# Shaping a nanobody against a VapC toxin

Our target is a VapC family toxin from a type II toxin-antitoxin system in Spirochaetia. The site is mostly helical, a hydrophobic patch set among polar and charged side chains.

Here is the target sequence: MIKYQNGILVDTSVWIDFFNNKYSVHANLLESFIKNNEKIFICPVIYQEILQGIKDDKKFKEIRNIILSFNILNDNIMIITNEAINLYRDLRKKGVTIRKSVDCLIASYSIINDLHLFFIDKDFENISKNTKIKIITT

And here is the starting nanobody: QVQLVESGGGLVQVGGSLRLSCVVSGSISSGLFMGWYRQAPGKRREMVADINVTGRANYAGSVKGRFTISRDNAKKTSYLQMNNVKPEDTGVYYCRLHPSPYYWGQGTQVTVSS

Predicted starting complex, target first:
């Protein structure tokens, strides 16, 4: 049964847990999403973060081919970038510390595409408390 | 254009062994999960086993301890080793990828005889 009708943007931290074969709540939930045919999305910066750290060429090719079998968000770059700029400025005005500007970009992919963001990193919790981003809770 | 070709089925005696293979073509990857399902005459299709890309496997209770699933990611192939087979293992065995196109192939027939 599809629970997230528009789909799920899965952050790098969840993918890393899964590919490291961890028995974490997040890795197990990702497995469930995939087996239940939830729509899984990856944006370009997440694609980059997953793959750039893989040193073994065979593992790199295998993981790349798997990631490319999901839904890659490669449209509307300037619209999403503008949303990320506005999000960063708004959060700073509210006194929220943004450690990585790329987090606003990832959040903006989720907002513009009306996706749920699935993550481990607590920086996204802070963003979610101050924005209209939809997140997956346990 | 993803194609899944099951093979290795046949007639096997109770208590015997059989090894099934599933080869994936037309896909750039072997899939995050490769799974085996079976359907006996007059019954619903049921999961038998699956295995993720890192080698973590899950089994239906009815086959746990008797069947072993494995995969070769480079060959885009899944294997189901069936040991100590029982009459209730008779059926058509299908493989599937996750995520995958929604369809089933012809499968491979396994018949367990006394």
């Amino acid at each position: 049964m599809i629970k997230y009708q528009n789909g799920i943007l899965v952050d790098t931290s969840v993918w890393i847990d899964f590919f490291n074969n961890k028995y974490s709540v997040h890795a197990n939930l990702l497995e469930s999403f995939i087996k239940n045919n939830e729509k899984i999305f990856i944006c370009p910066v997440i694609y980059q973060e997953i793959l750039q750290g893989i040193k073994d060429d065979k593992k790199f090719k295998e993981i790349r081919n798997i990631i490319l079998s999901f839904n890659i968000l490669n449209d509307n770059i300037m619209i999403i970038t503008n949303e990320a700029i506005n999000l960063y400025r708004d959060l700073r005005k509210k006194g929220v510390t943004i450690r990585k500007s790329v987090d606003c970009l990832i959040a903006s992919y989720s907002i513009i595409n009306d996706l749920h963001l699935f993550f481990i990193d607590k920086d996204f919790e802070n963003i979610s408390k101050n924005t209209k981003i939809k997140i997956i809770t346990t | 254009q993803v194609q899944l070709v099951e093979s290795g089925g046949g007639l096997v005696q109770v208590g015997g062994s059989l090894r099934l293979s599933c080869v994936v073509s037309g896909s750039i990857s072997s899939g995050l999960f490769m799974g085996w399902y079976r359907q006996a005459p007059g019954k619903r299709r049921e999961m038998v086993a699956d295995i993720n890309v890192t080698g973590r496997a899950n089994y239906a209770g009815s086959v746990k301890g008797r069947f072993t699933i494995s995969r070769d990611n480079a060959k885009k192939t899944s294997y189901l080793q069936m040991n100590n087979v029982k009459p209730e293992d008779t059926g058509v065995y299908y493989c599937r990828l996750h995520p995958s196109p929604y369809y089933w192939g012809q499968g491979t027939q396994v018949t367990v005889s006394s």

Numbering runs sequentially along each chain, without an antibody scheme. Every structure and binding effect we discuss is a computational prediction, not a measurement. At each step we compare a variant with the working design, the best so far.

## 1. Position 29

We begin in the binder's CDR1, changing serine 29 to aspartate. The serine rests against the target's Asn65 and Ile66. Predicted affinity falls, and no reliable pose emerges. A charge may be unwelcome beside the isoleucine.

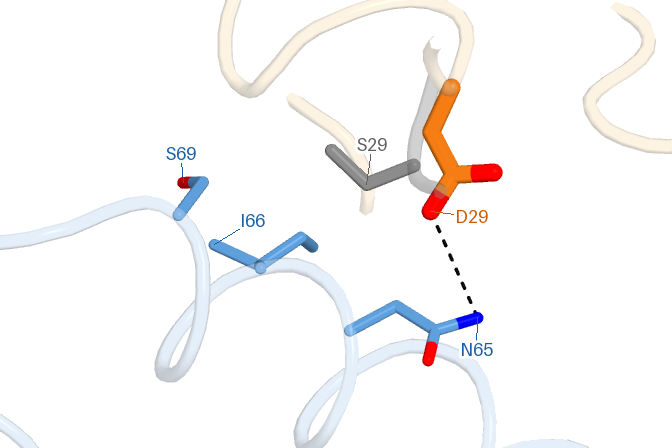
Serine 29 to aspartate near Asn65, Ile66 and Ser69, with the old side chain gray, the new one orange and target residues blue. Each close-up shows one of several predicted models, with close polar atoms joined by dashes; the discussion ignores those that don't recur across predictions.

## 2. Position 98

In CDR3, we change histidine 98 to threonine. The histidine only grazes the target's Ile34 and Lys35. Predicted affinity is essentially unchanged. Threonine finds no lasting contact, suggesting that little depends on this side chain here. We keep the histidine.

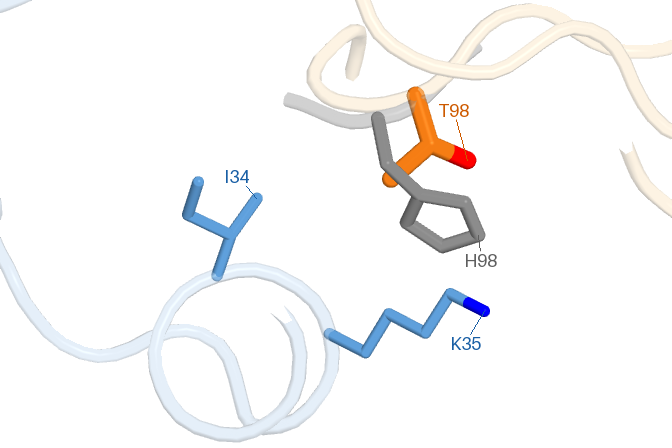
Histidine 98 to threonine, beside the target's Ile34 and Lys35.

## 3. Positions 53 and 99

Now we pair valine 53 to isoleucine with proline 99 to alanine. The valine, in CDR2, lies against the target's Phe19, Glu62 and Ile66, and the proline against Phe70. The pair ranks worse. With no dependable pose, we cannot tell which replacement is responsible.

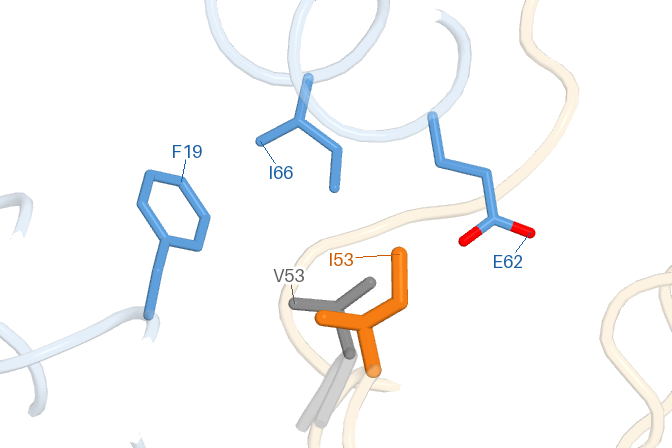
Valine 53 to isoleucine, with the target's Phe19, Glu62 and Ile66.

## 4. Position 33

Next comes phenylalanine 33 to serine. This CDR1 ring sits among the target's Phe18, Glu31, Ile34 and Lys35. Predicted affinity decreases sharply, and the binder's placement becomes uncertain. A small hydroxyl side chain probably cannot cover the surface that the ring buried.

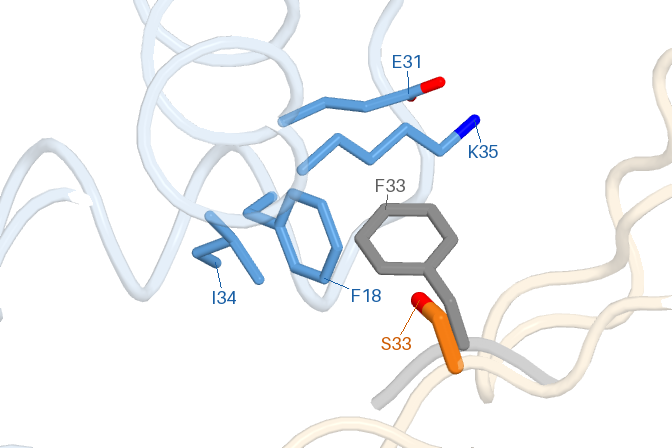
Phenylalanine 33 to serine, laid onto the earlier pose, with the target's Phe18, Glu31, Ile34 and Lys35.

## 5. Positions 29, 32, 33 and 58

This step combines serine 29 to leucine, leucine 32 to tryptophan, phenylalanine 33 to tryptophan and asparagine 58 to threonine. We have met the binder's Ser29 and Phe33. Its Leu32 nestles against the target's Phe18, Phe19, Ile34 and Ile66, while its Asn58 hydrogen-bonds to Glu31.

The combination ranks far worse and has no trustworthy pose. Adjacent tryptophans may crowd the patch, but we cannot single out any replacement.

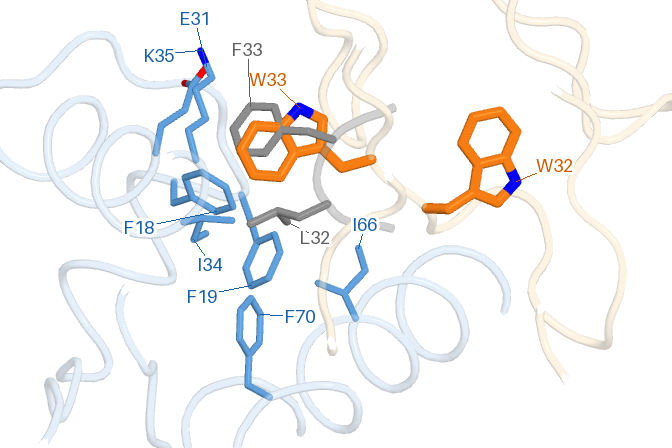
Leucine 32 and phenylalanine 33 to tryptophan, among the target's Phe18, Phe19, Glu31, Ile34, Lys35, Ile66 and Phe70.

## 6. Position 52

Consider asparagine 52 to methionine, in CDR2. The asparagine just brushes the target's Phe18 and Asn21. Predicted affinity rises, and this becomes the working design.

Methionine lies against the target's Phe18 and Phe19, and its flexible, nonpolar chain probably suits those rings better than an amide does. Nearby, the binder's Arg56 reaches Asn21, while its Val53 loses Phe19.

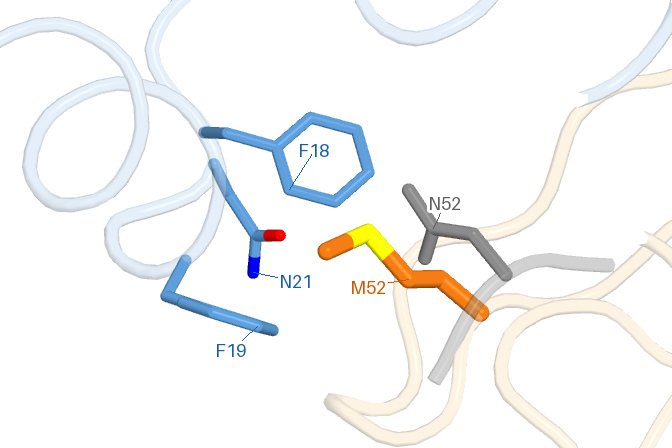
Asparagine 52 to methionine, with the target's Phe18, Phe19 and Asn21.

## 7. Position 33

We now change phenylalanine 33 to glutamate, replacing the ring that meets the target's Phe18, Glu31, Ile34 and Lys35. This is predicted to weaken binding greatly, and no clear pose remains. Glutamate could in principle pair with Lys35, but it probably leaves the hydrophobic surface poorly covered and may repel Glu31.

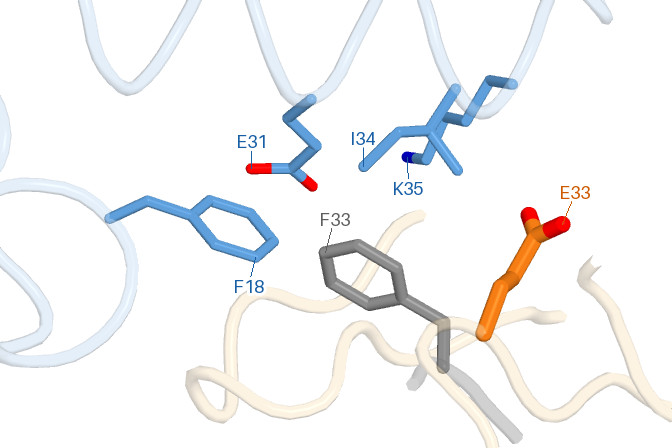
Phenylalanine 33 to glutamate, near the target's Phe18, Glu31, Ile34 and Lys35.

## 8. Positions 29 and 58

Here serine 29 to threonine accompanies asparagine 58 to tyrosine. At this point the serine touches the target's Asn65, and the asparagine only skims Glu31 and Lys35. Predicted affinity falls steeply.

Threonine hardly reaches Asn65. Tyrosine rests on Glu31 and hydrogen-bonds to it, but the binder's Phe33 and Asp50 lose their proximity to Glu31, and its framework Asn73 loses a hydrogen bond to Glu62. The new bond may come at its neighbours' expense, though either replacement could be the cause.

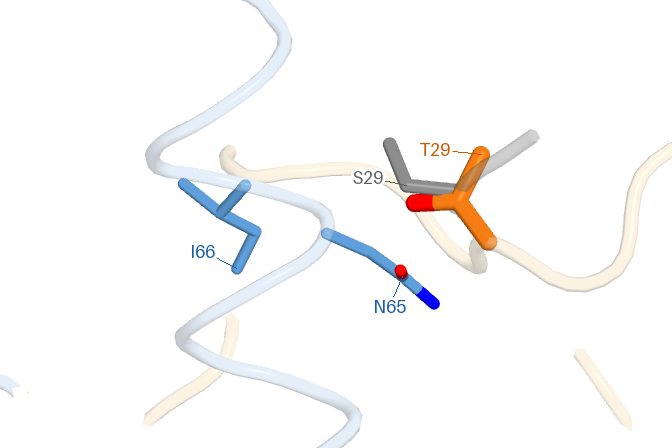
Serine 29 to threonine, beside the target's Asn65 and Ile66.

## 9. Position 100

Back in CDR3, we change serine 100 to glycine. The serine makes only glancing contact with the target's Asn37. Predicted affinity increases, so we carry the glycine forward.

It has no persistent contact, and the binder's Pro99 loses the target's Ile34, so contacts do not explain the gain. Perhaps glycine lets the loop bend more comfortably.

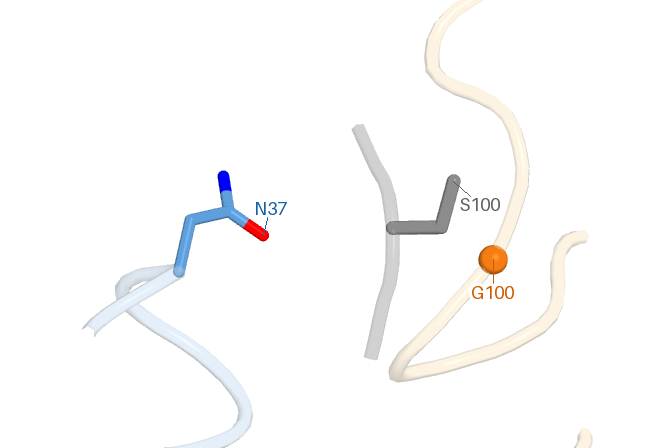
Serine 100 to glycine, near the target's Asn37.

## 10. Position 29

Now take serine 29 to leucine on its own, with the serine lying against the target's Asn65 and Ile66. The variant ranks worse. Leucine holds no stable contact, and the backbone of the binder's Ile28 loses its hydrogen bond to Asn65. In this version of CDR1, the larger side chain may displace the loop.

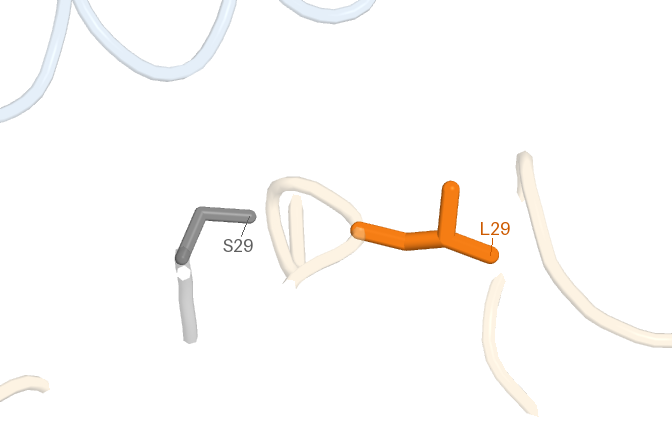
Serine 29 to leucine, with the old binder laid onto the new pose and no target residue close enough to draw.

## 11. Position 54

We turn to threonine 54 to valine. This CDR2 threonine touches the target's Phe19 and hydrogen-bonds to Asn21. Predicted affinity decreases. Valine only grazes Phe19, Asn21, Lys59 and Ile63. Since the side chains are similar in shape, the missing hydroxyl is the likely reason.

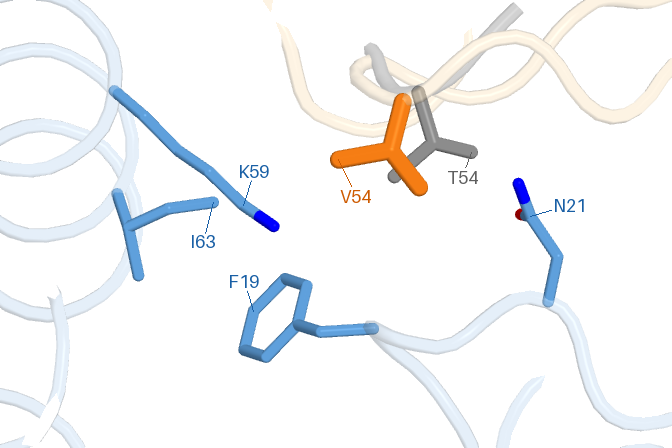
Threonine 54 to valine, with the target's Phe19, Asn21, Lys59 and Ile63.

## 12. Positions 29 and 31

This step joins serine 29 to leucine with glycine 31 to valine. The serine contacts the target's Asn65 and Ile66, while the glycine scarcely meets Ile66. The pair is predicted to strengthen binding, and both enter the working design.

Leucine now rests on Asn65, and valine lightly touches Glu62 and Ile66. The binder's Ile28 again loses its backbone bond, but its Ser30 now hydrogen-bonds to Asn65 and lies against Ile66. Only the valine distinguishes this from step 10, so it plausibly reshapes the loop to accommodate leucine. We have not seen valine alone.

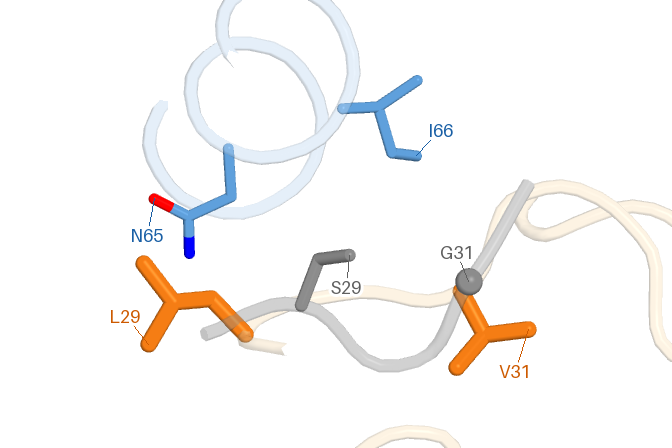
Serine 29 to leucine and glycine 31 to valine, with the target's Asn65 and Ile66.

## 13. Positions 34, 53, 99 and 102

Together we change methionine 34 to leucine, valine 53 to phenylalanine, proline 99 to asparagine and tyrosine 102 to serine. The methionine has no regular target contact. The valine meets the target's Glu62 and Ile66, the proline Phe70, and the tyrosine Asn37. Predicted affinity rises, and we keep all four.

Leu34 also stays clear of the target. The binder's Phe53 spreads across Phe19, Glu62, Ile63 and Ile66, although its Thr54 loses Phe19. In CDR3, Asn99 and Pro101 settle against the target's Ser69, the Gly100 backbone hydrogen-bonds to it, and Ser102 hydrogen-bonds to Asn37. Fuller hydrophobic coverage and the new polar contacts may both help, but we cannot divide the credit.

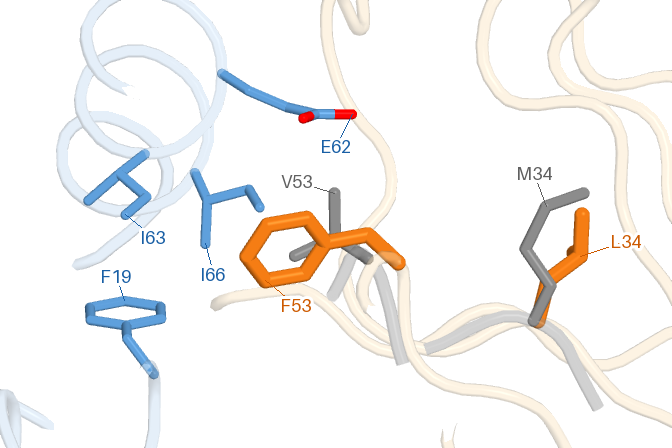
Valine 53 to phenylalanine and methionine 34 to leucine, with the target's Phe19, Glu62, Ile63 and Ile66.

## 14. Position 101

Next is proline 101 to methionine, where the proline leans on the target's Ser69. The variant ranks about the same. Methionine only skims Ser69, and the binder's Phe33 loses Ile34. The longer chain apparently finds nothing useful to cover, and proline stays.

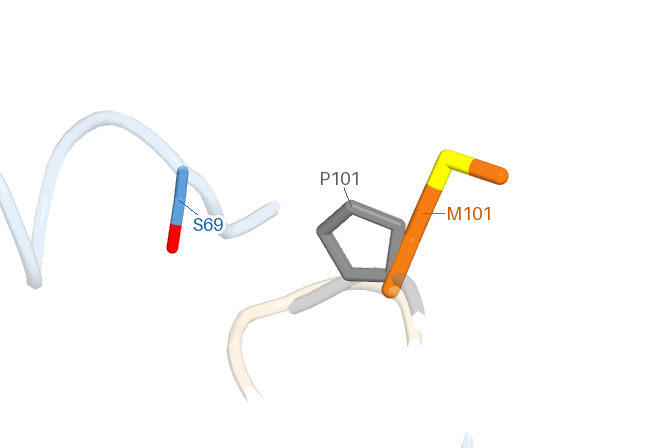
Proline 101 to methionine, beside the target's Ser69.

## 15. Position 33

We change phenylalanine 33 to leucine, where the ring still contacts the target's Phe18, Glu31, Ile34 and Lys35. Predicted affinity falls sharply, so phenylalanine stays.

The pose shifts, and leucine retains only Lys35. The binder's Leu32 loses Phe18, and its Ser30 loses Glu62 and the hydrogen bond to Asn65. New packing of Leu29 on the target's Leu68, Ser30 on Asn65 and Met52 on Glu31 does not compensate. Hydrophobicity alone seems insufficient, and the ring's breadth probably matters.

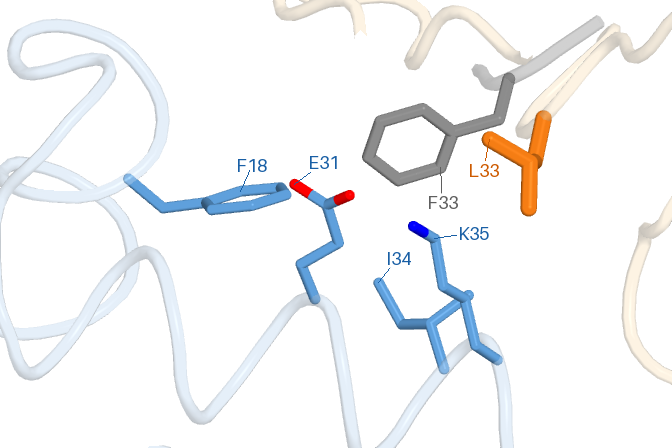
Phenylalanine 33 to leucine, with the target's Phe18, Glu31, Ile34 and Lys35.

## What this target wants

The best design comes from step 13 and carries the replacements from steps 6, 9 and 12 as well. It ranks far better than the start, with a confidently predicted interface.

Here is its sequence: QVQLVESGGGLVQVGGSLRLSCVVSGSILSVLFLGWYRQAPGKRREMVADIMFTGRANYAGSVKGRFTISRDNAKKTSYLQMNNVKPEDTGVYYCRLHNGPSYWGQGTQVTVSS

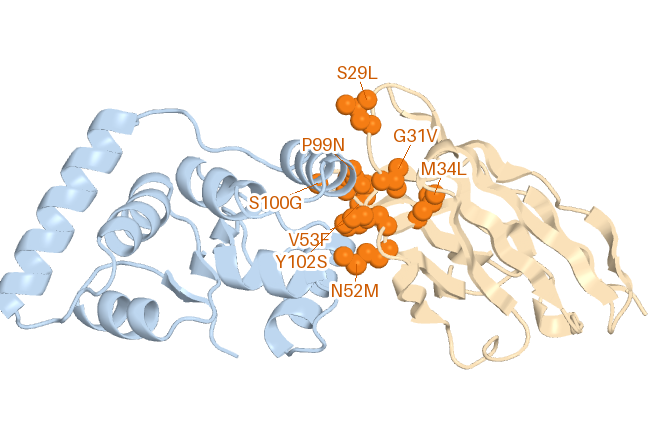
The final complex, with the target pale blue, the binder pale orange and side chains that differ from the start as orange spheres.

The predictions favor a nonpolar centre, with the binder's Leu32, Phe33, Met52 and Phe53 covering the target's Phe18, Phe19, Ile34, Ile63, Ile66 and Phe70. The evidence is clearest for phenylalanine at 33 and methionine at 52, since Phe53 arrived with other replacements.

Around that centre, they favor polar partners, especially a hydroxyl at binder position 54 for the target's Asn21. The model also pairs the binder's Ser30 with Asn65, Asp50 with Lys35, Arg56 with Asn28 and Glu31, Asn58 with Glu31, and Ser102 with Asn37, though none of these is tested alone. Loop shape seems to count too, with glycine preferred at 100 and leucine at 29 helping only alongside valine at 31.

The predictions argue against small, acidic or aliphatic substitutes for Phe33, against aspartate at 29, and against giving up the hydroxyl at 54.